Shaping a nanobody against a NifU family protein

The surface this nanobody covers is made of two helical stretches and a neighboring loop, with a mix of oily and charged side chains. It belongs to a NifU family protein from Actinomycetes.

Target sequence: MSEHEAEINEVVGAMNELVARDGGKVSVLGYEEAAARLQLDYDTGRNAECETCLITPDTLRDFVKEGLRSRGVAVADVVVHPS

Starting nanobody: EVQLQASGGGLVQPGGSLRLSCAASGITYPLDFMSWYRQAPGKQREVVATISILGTIHYQDSVEGRFTISRDMAKNTVYLQMNSLKPEDTAVYFCNAIDLKGGLQDYWGQGTQVTVSS

In silico complex, binder last:
């Protein structure tokens, strides 16, 4: 299992509960252990720019980063790919 | 059980100011994120501003420079200072909080109406 897989899945699961209200979905694209970088796909349920979304890609990035930090996982970056 | 109580809405003229408050009860520790959302009639609910437990703040582009989010950690309360209000800001404003320590849950308050009209 990759490092932090359980914590990542838990935080992404919580984000999916939040974004589901707009028909959105968050998926883990990968975790780069050497760079401590988490790559996420965020289907906003609208368009990739998500100008009127309930949770923006930038907000999602910060939510995930803080959620991981609160579980003892300090990632260098979270990259959110809108789709 | 955690409950959020939003207040401070009202009717103001364009260019006016309002301050919204949202107090969390039923929890004894600070919530990880507190946010303001708004929903205008016939529109989808949208995020306005978010503040984290570490003080990281994000604003929707249309309100940046006019709105200020803050929180009182001791009171478990989040505020939204709304300046230079425009008719486009008319909406029901909701507070949201996210608890990442407990059950990975979010909580919603009842809305407070903000109306900007001459």
């Amino acid at each position: 299992m990759s490092e932090h897989e359980a914590e990542i899945n838990e935080v992404v699961g919580a984000m999916n509960e939040l974004v589901a209200r707009d028909g959105g979905k968050v998926s883990v694209l990968g975790y780069e252990e050497a760079a401590a970088r988490l790559q996420l796909d965020y289907d906003t349920g609208r368009n990739a720019e998500c100008e009127t979304c309930l949770i923006t890609p930038d907000t999602l990035r910060d939510f995930v980063k803080e959620g991981l930090r609160s579980r003892g996982v300090a990632v260098a970056d979270v990259v959110v790919h809108p789709s | 059980e955690v409950q959020l109580q939003a207040s401070g809405g009202g009717l103001v003229q364009p260019g006016g100011s309002l301050r919204l408050s949202c107090a969390a009860s039923g929890i004894t520790y600070p919530l990880d994120f507190m946010s303001w959302y708004r929903q205008a009639p016939g529109k989808q609910r949208e995020v306005v501003a978010t503040i984290s437990i570490l003080g990281t703040i994000h604003y929707q582009d249309s309100v940046e420079g006019r709105f200020t989010i803050s929180r009182d950690m001791a009171k478990n309360t989040v505020y939204l200072q709304m300046n230079s209000l425009k008719p486009e800001d008319t909406a029901v404003y909701f507070c949201n909080a996210i608890d990442l320590k407990g059950g990975l849950q979010d909580y919603w308050g009842q809305g407070t109406q903000v109306t900007v009209s001459s």

All structures and binding changes here are computed predictions, not measurements. Numbering runs sequentially along each chain, without an antibody scheme. Each round mutates the parent, the best binder so far.

Problem: Does Q105->R, in CDR3, bind more tightly than the parent? The starting binder has no reliable placement, so Q105's contacts are unknown.

Solution: No, predicted binding is essentially unchanged. The placement stays uncertain, and Q105 remains.

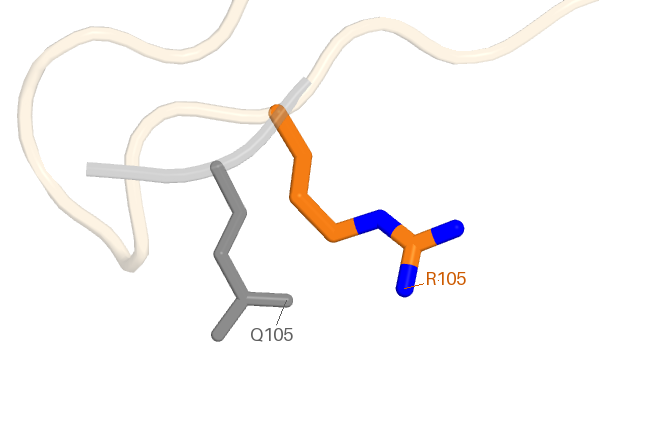
Q105->R, with the old side chain gray and the new one orange; target residues, blue in close-ups, are too distant to draw here. Only one of the repeated predictions is pictured each time, with dashes for its possible hydrogen bonds; only those that persist from model to model count as bonds in the text.

Problem: F33->G strips a CDR1 ring whose contacts are also unknown. Good idea or bad idea?

Solution: Good idea: predicted affinity rises, and the mutation is kept. The binder now settles into place, with G33 just grazing target F63. The ring may have obstructed this approach.

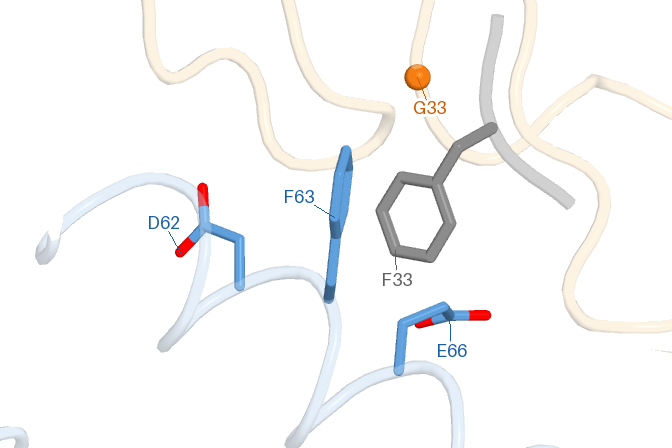
F33->G beside target D62, F63 and E66.

Problem: Does binding get better or worse with S35->I + L54->S? Binder S35 has no consistent partner, while binder L54, in CDR2, rests against target D62.

Solution: Better, the model predicts, and both are kept. I35 lies against target F63, and S54 skims target E66. The binder's framework Q44 gains target N47, C50 and C53, though its Y37 and S52 lose contacts. Covering an aromatic ring and withdrawing grease from an acidic patch could both contribute.

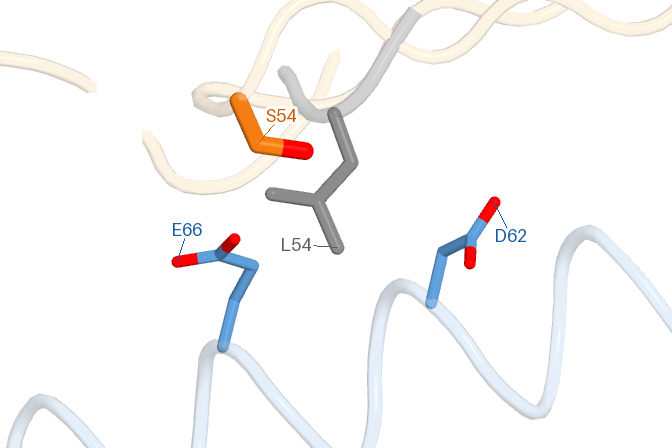
L54->S beside target D62 and E66.

Problem: Would D32->E help or hurt? This CDR1 aspartate only brushes target F63.

Solution: Neither, really, in the prediction, so D32 stays. E32 hydrogen-bonds to target S70, and binder S52 and I53 to target E66, while binder Q44 leaves target C50. Extra hydrogen bonds need not bring a net gain.

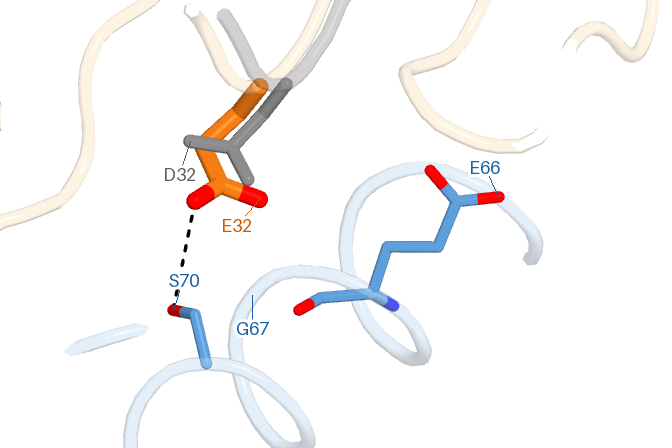
D32->E with target E66, G67 and S70.

Problem: Does I35->W strengthen, weaken or preserve binding? The isoleucine sits against target F63.

Solution: It weakens it greatly, by this estimate, and I35 stays. Tryptophan reaches target L18 as well as F63, but binder Q44 loses all three loop partners. The bulky ring probably shifts the binder away from that loop.

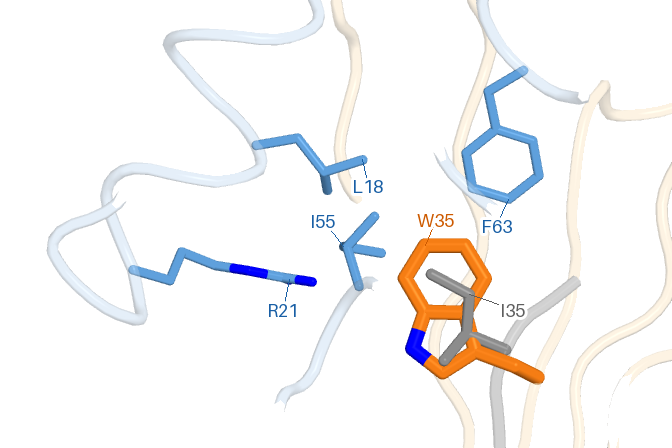
I35->W among target L18, R21, I55 and F63.

Problem: Does S54->R + H58->L enhance affinity? In CDR2, S54 skims target E66, while H58 lies against target D58 and T59 and hydrogen-bonds to D62.

Solution: No, predicted affinity is sharply diminished, and the pair is dropped. The binder no longer has a dependable position. Leucine cannot replace histidine's hydrogen bond, and arginine may be too long; either could be responsible.

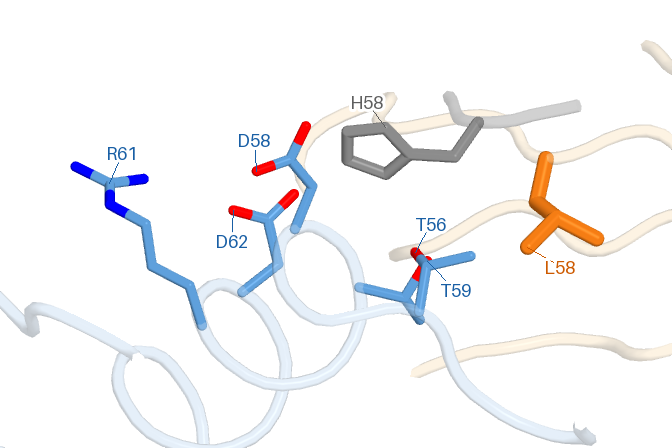
H58->L with target T56, D58, T59, R61 and D62.

Problem: Does I35->S + G102->E bind more tightly than the parent? I35 leans on target F63, and G102, in CDR3, is at the fringe of target R71.

Solution: No, modelled binding is weaker, and neither is kept. S35 hardly reaches F63, binder Q44 loses its loop contacts again, and E102 stays peripheral. That suggests serine is too small at 35, though the glutamate may share the blame.

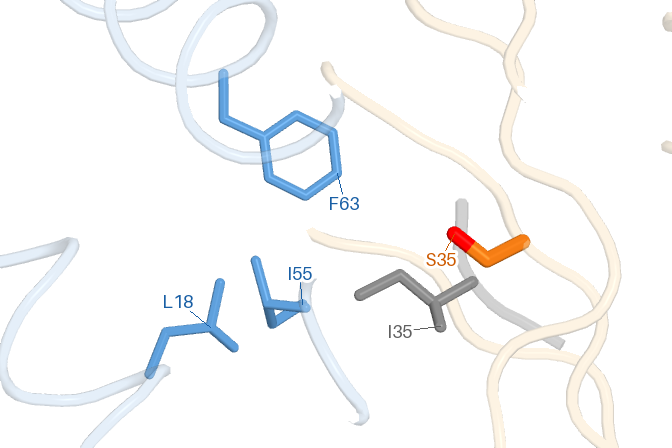
I35->S near target L18, I55 and F63.

Problem: G102->D replaces that same glycine at the edge of target R71. Good idea or bad idea?

Solution: Good idea: computed affinity rises, and D102 joins the parent. It still only grazes R71, so the contacts do not explain the gain.

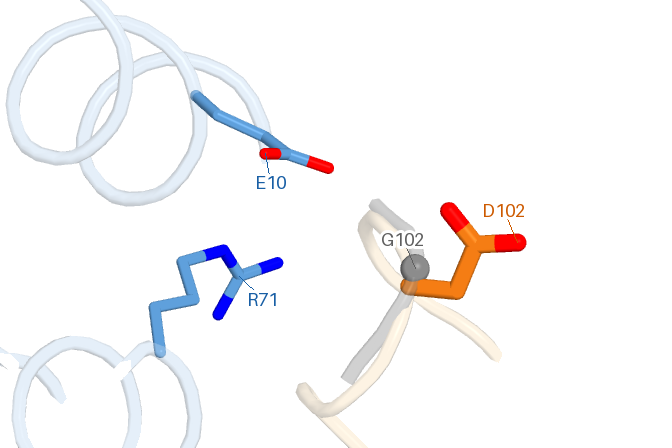
G102->D with target E10 and R71.

Problem: Is binding better or worse with D32->K + L100->F? D32 sits near the like charge of target E66. L100, in CDR3, nestles against target M15, F63 and G67, its backbone hydrogen-bonded to R71.

Solution: Worse, by prediction, so the parent stands. K32 removes the repulsion but makes only glancing contacts, and F100 keeps leucine's partners. The ring may fit less comfortably, but the contacts reveal no clear cause.

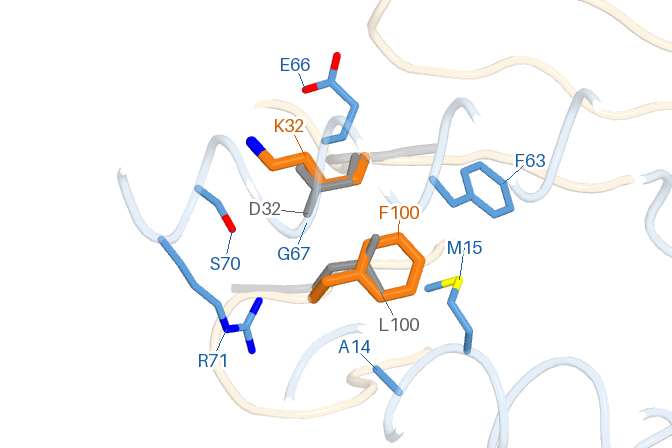
D32->K + L100->F with target M15, F63, E66, G67, S70 and R71.

Problem: Would I35->L + I98->Y help or hurt? Both isoleucines, from CDR1 and CDR3, press on target F63.

Solution: Hurt, and badly, in the model; both are discarded. Y98 meets target L18 and F63, but L35 slips off F63 and binder Q44 loses the loop. Every replacement of I35 so far has cost those loop contacts, suggesting that its shape matters, although tyrosine's bulk could also interfere.

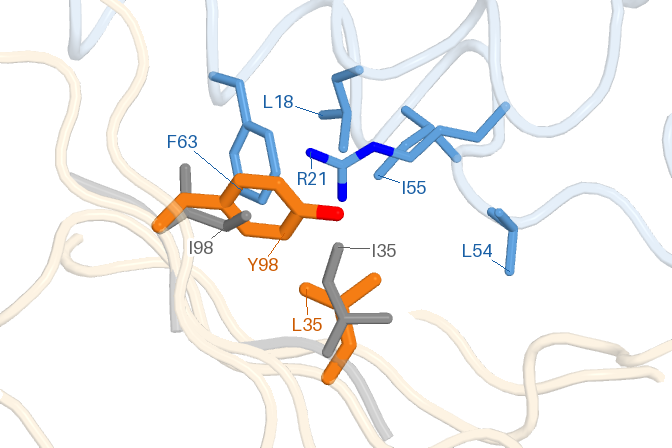
I35->L + I98->Y among target L18, R21, L54, I55 and F63.

Problem: Does L100->K + L104->F strengthen, weaken or preserve binding? L100 covers target M15, F63 and G67, while L104 lies along target A14, E17 and L18.

Solution: It weakens it severely, by this estimate, so both leucines stay. K100 keeps the backbone bond to target R71 but trades its packing partners for S70, and F104 loses A14. A charged side chain probably suits leucine's oily site poorly, though its effect is not isolated.

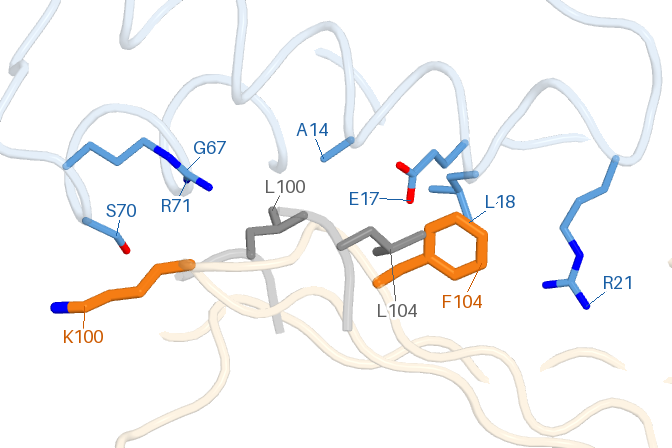
L100->K + L104->F with target A14, E17, L18, G67, S70 and R71.

Problem: Does D102->S enhance affinity over the parent? The aspartate makes only marginal contact with target R71.

Solution: No, predicted affinity is comparable, and D102 remains. Serine lightly brushes target E10 and R71. Since a neutral residue does about as well, aspartate's earlier advantage probably does not depend on charge.

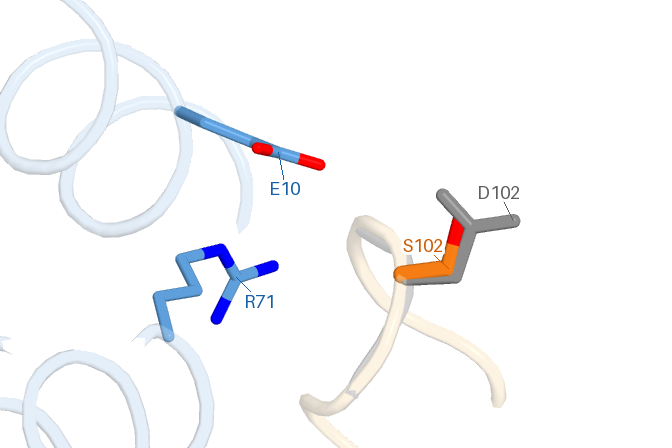
D102->S with target E10 and R71.

Problem: Does S54->K + H58->L bind more tightly? Binder S54 is just within reach of target E66, and binder H58 engages target D58, T59 and D62.

Solution: No, computed binding is far weaker, and the pair is rejected. As with arginine at 54, no reliable placement emerges. The shared loss of histidine is a natural suspect, but both variants also add a long, positive side chain.

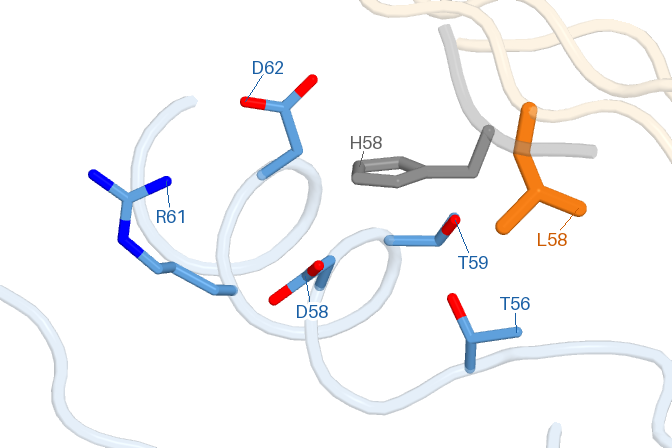
H58->L beside target T56, D58, T59, R61 and D62.

Problem: I98->T + L104->F: good idea or bad idea? I98 contacts target F63, and L104 contacts target A14, E17 and L18.

Solution: Bad idea: predicted binding drops, and neither is kept. F104 retains all three partners, but T98 only skims L18, and binder L100 also loses F63. Thinner hydrophobic cover over that ring is a plausible cause.

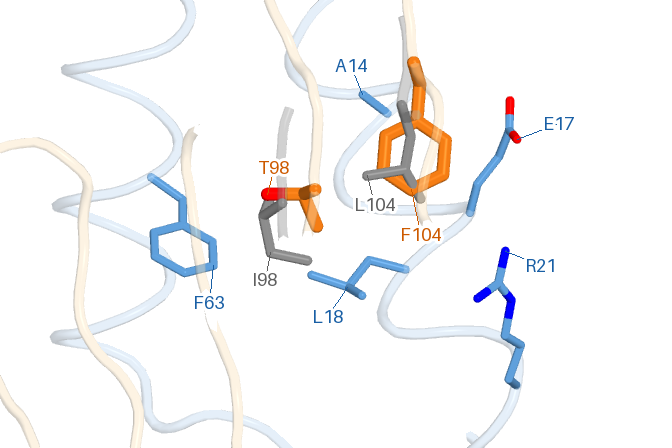
I98->T + L104->F with target A14, E17, L18, R21 and F63.

Problem: Does binding get better or worse with L31->F + D32->E? In CDR1, L31 has no lasting target contact, and D32 lies close to the target's negative E66.

Solution: Better, the model predicts, and both are kept. E32 lies along E66 and hydrogen-bonds to target S70. The backbone of binder S54 gains a bond to E66, while binder I98 leaves target F63. Glutamate's reach may help, yet alone it made little difference in an earlier parent. F31, which finds no steady partner, might contribute by shaping the loop.

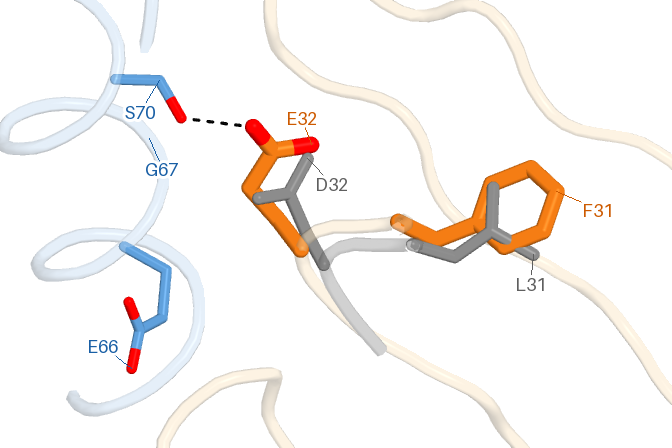
L31->F + D32->E near target E66, G67 and S70.

Problem: Would E32->S + N96->H help or hurt? E32 engages target E66 and S70, while N96, in CDR3, grazes target L18.

Solution: Hurt, by prediction, and the parent stands. Both new side chains make only faint contacts, and the S70 bond disappears along with binder S54's backbone bond to E66. Serine is probably too short to stand in for glutamate, though histidine may also cost something.

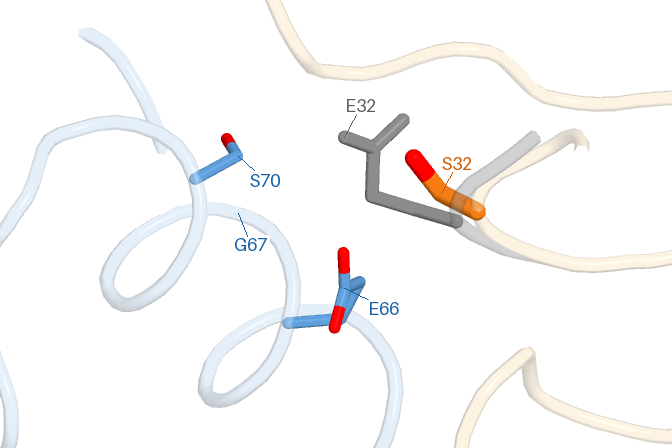
E32->S with target E66, G67 and S70.

Problem: Does G33->S + D106->Y strengthen, weaken or preserve binding? G33 scarcely meets target F63, and D106, in CDR3, forms a salt bridge with target R21.

Solution: It weakens it greatly, by this estimate, so both are dropped. Y106 rests on target E17, the salt bridge is gone, and binder R45 sits near the like charge of R21. S33 gains target F63 and E66, but binder E32 loses its contacts. Lost charge pairing and crowding at 33 are both plausible causes.

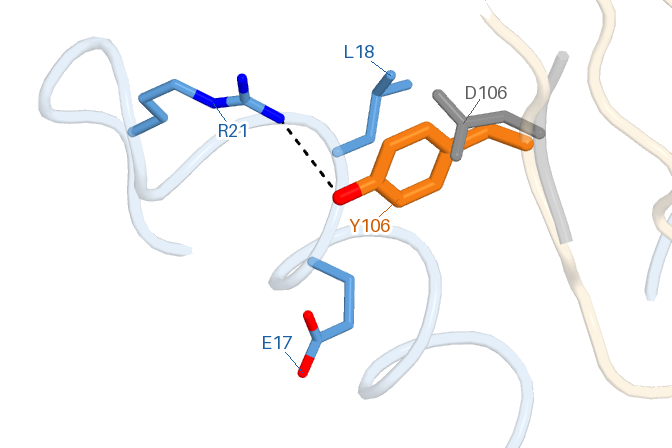
D106->Y with target E17, L18 and R21.

Problem: Does L100->I + L104->P enhance affinity? L100 fits against target M15, F63 and G67, and L104 against target A14, E17 and L18.

Solution: No, expected affinity is much diminished, and the leucines remain. I100 swaps M15 and F63 for target V11, P104 loses E17, and binder H58 loses its bond to target D62. Earlier branching and proline's rigid backbone may reshape CDR3 enough to disturb the wider interface.

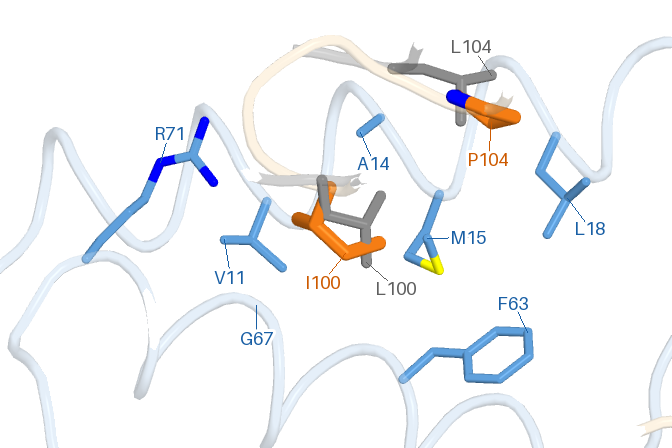
L100->I + L104->P among target V11, A14, M15, L18, F63, G67 and R71.

The best design carries L31->F + D32->E + F33->G + S35->I + L54->S + G102->D and is predicted to bind far better than the start.

Final sequence: EVQLQASGGGLVQPGGSLRLSCAASGITYPFEGMIWYRQAPGKQREVVATISISGTIHYQDSVEGRFTISRDMAKNTVYLQMNSLKPEDTAVYFCNAIDLKDGLQDYWGQGTQVTVSS

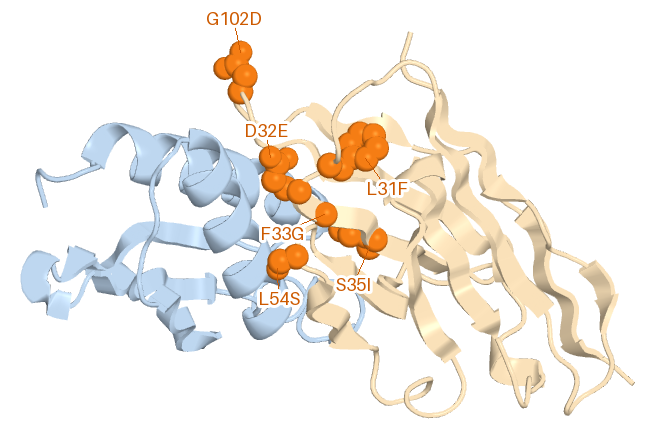
The final complex, with the target pale blue, the binder pale orange and the mutated side chains as orange spheres.

For this target, the predictions favor medium-sized aliphatic side chains over the oily center: binder I35 on target F63, I98 on L18, L100 on M15, F63 and G67, and L104 along A14, E17 and L18. Glycine is favored at binder position 33, probably because it leaves room.

Around that center, they favor polar partners: binder E32 for target S70, S54 for E66, H58 for D62 and D106 for R21. The framework joins in, with binder R45 pairing with target D22, and binder Q44, E46 and V47 holding the target's loop. At binder position 102, aspartate and serine do about equally well.

The predictions argue most directly against phenylalanine at 33 and tryptophan at 35. With less certainty, because the mutations come in pairs, they also disfavor reshaping the hydrophobic residues of CDR3, giving up the D106 salt bridge, and combining a long, positive residue at 54 with the loss of H58.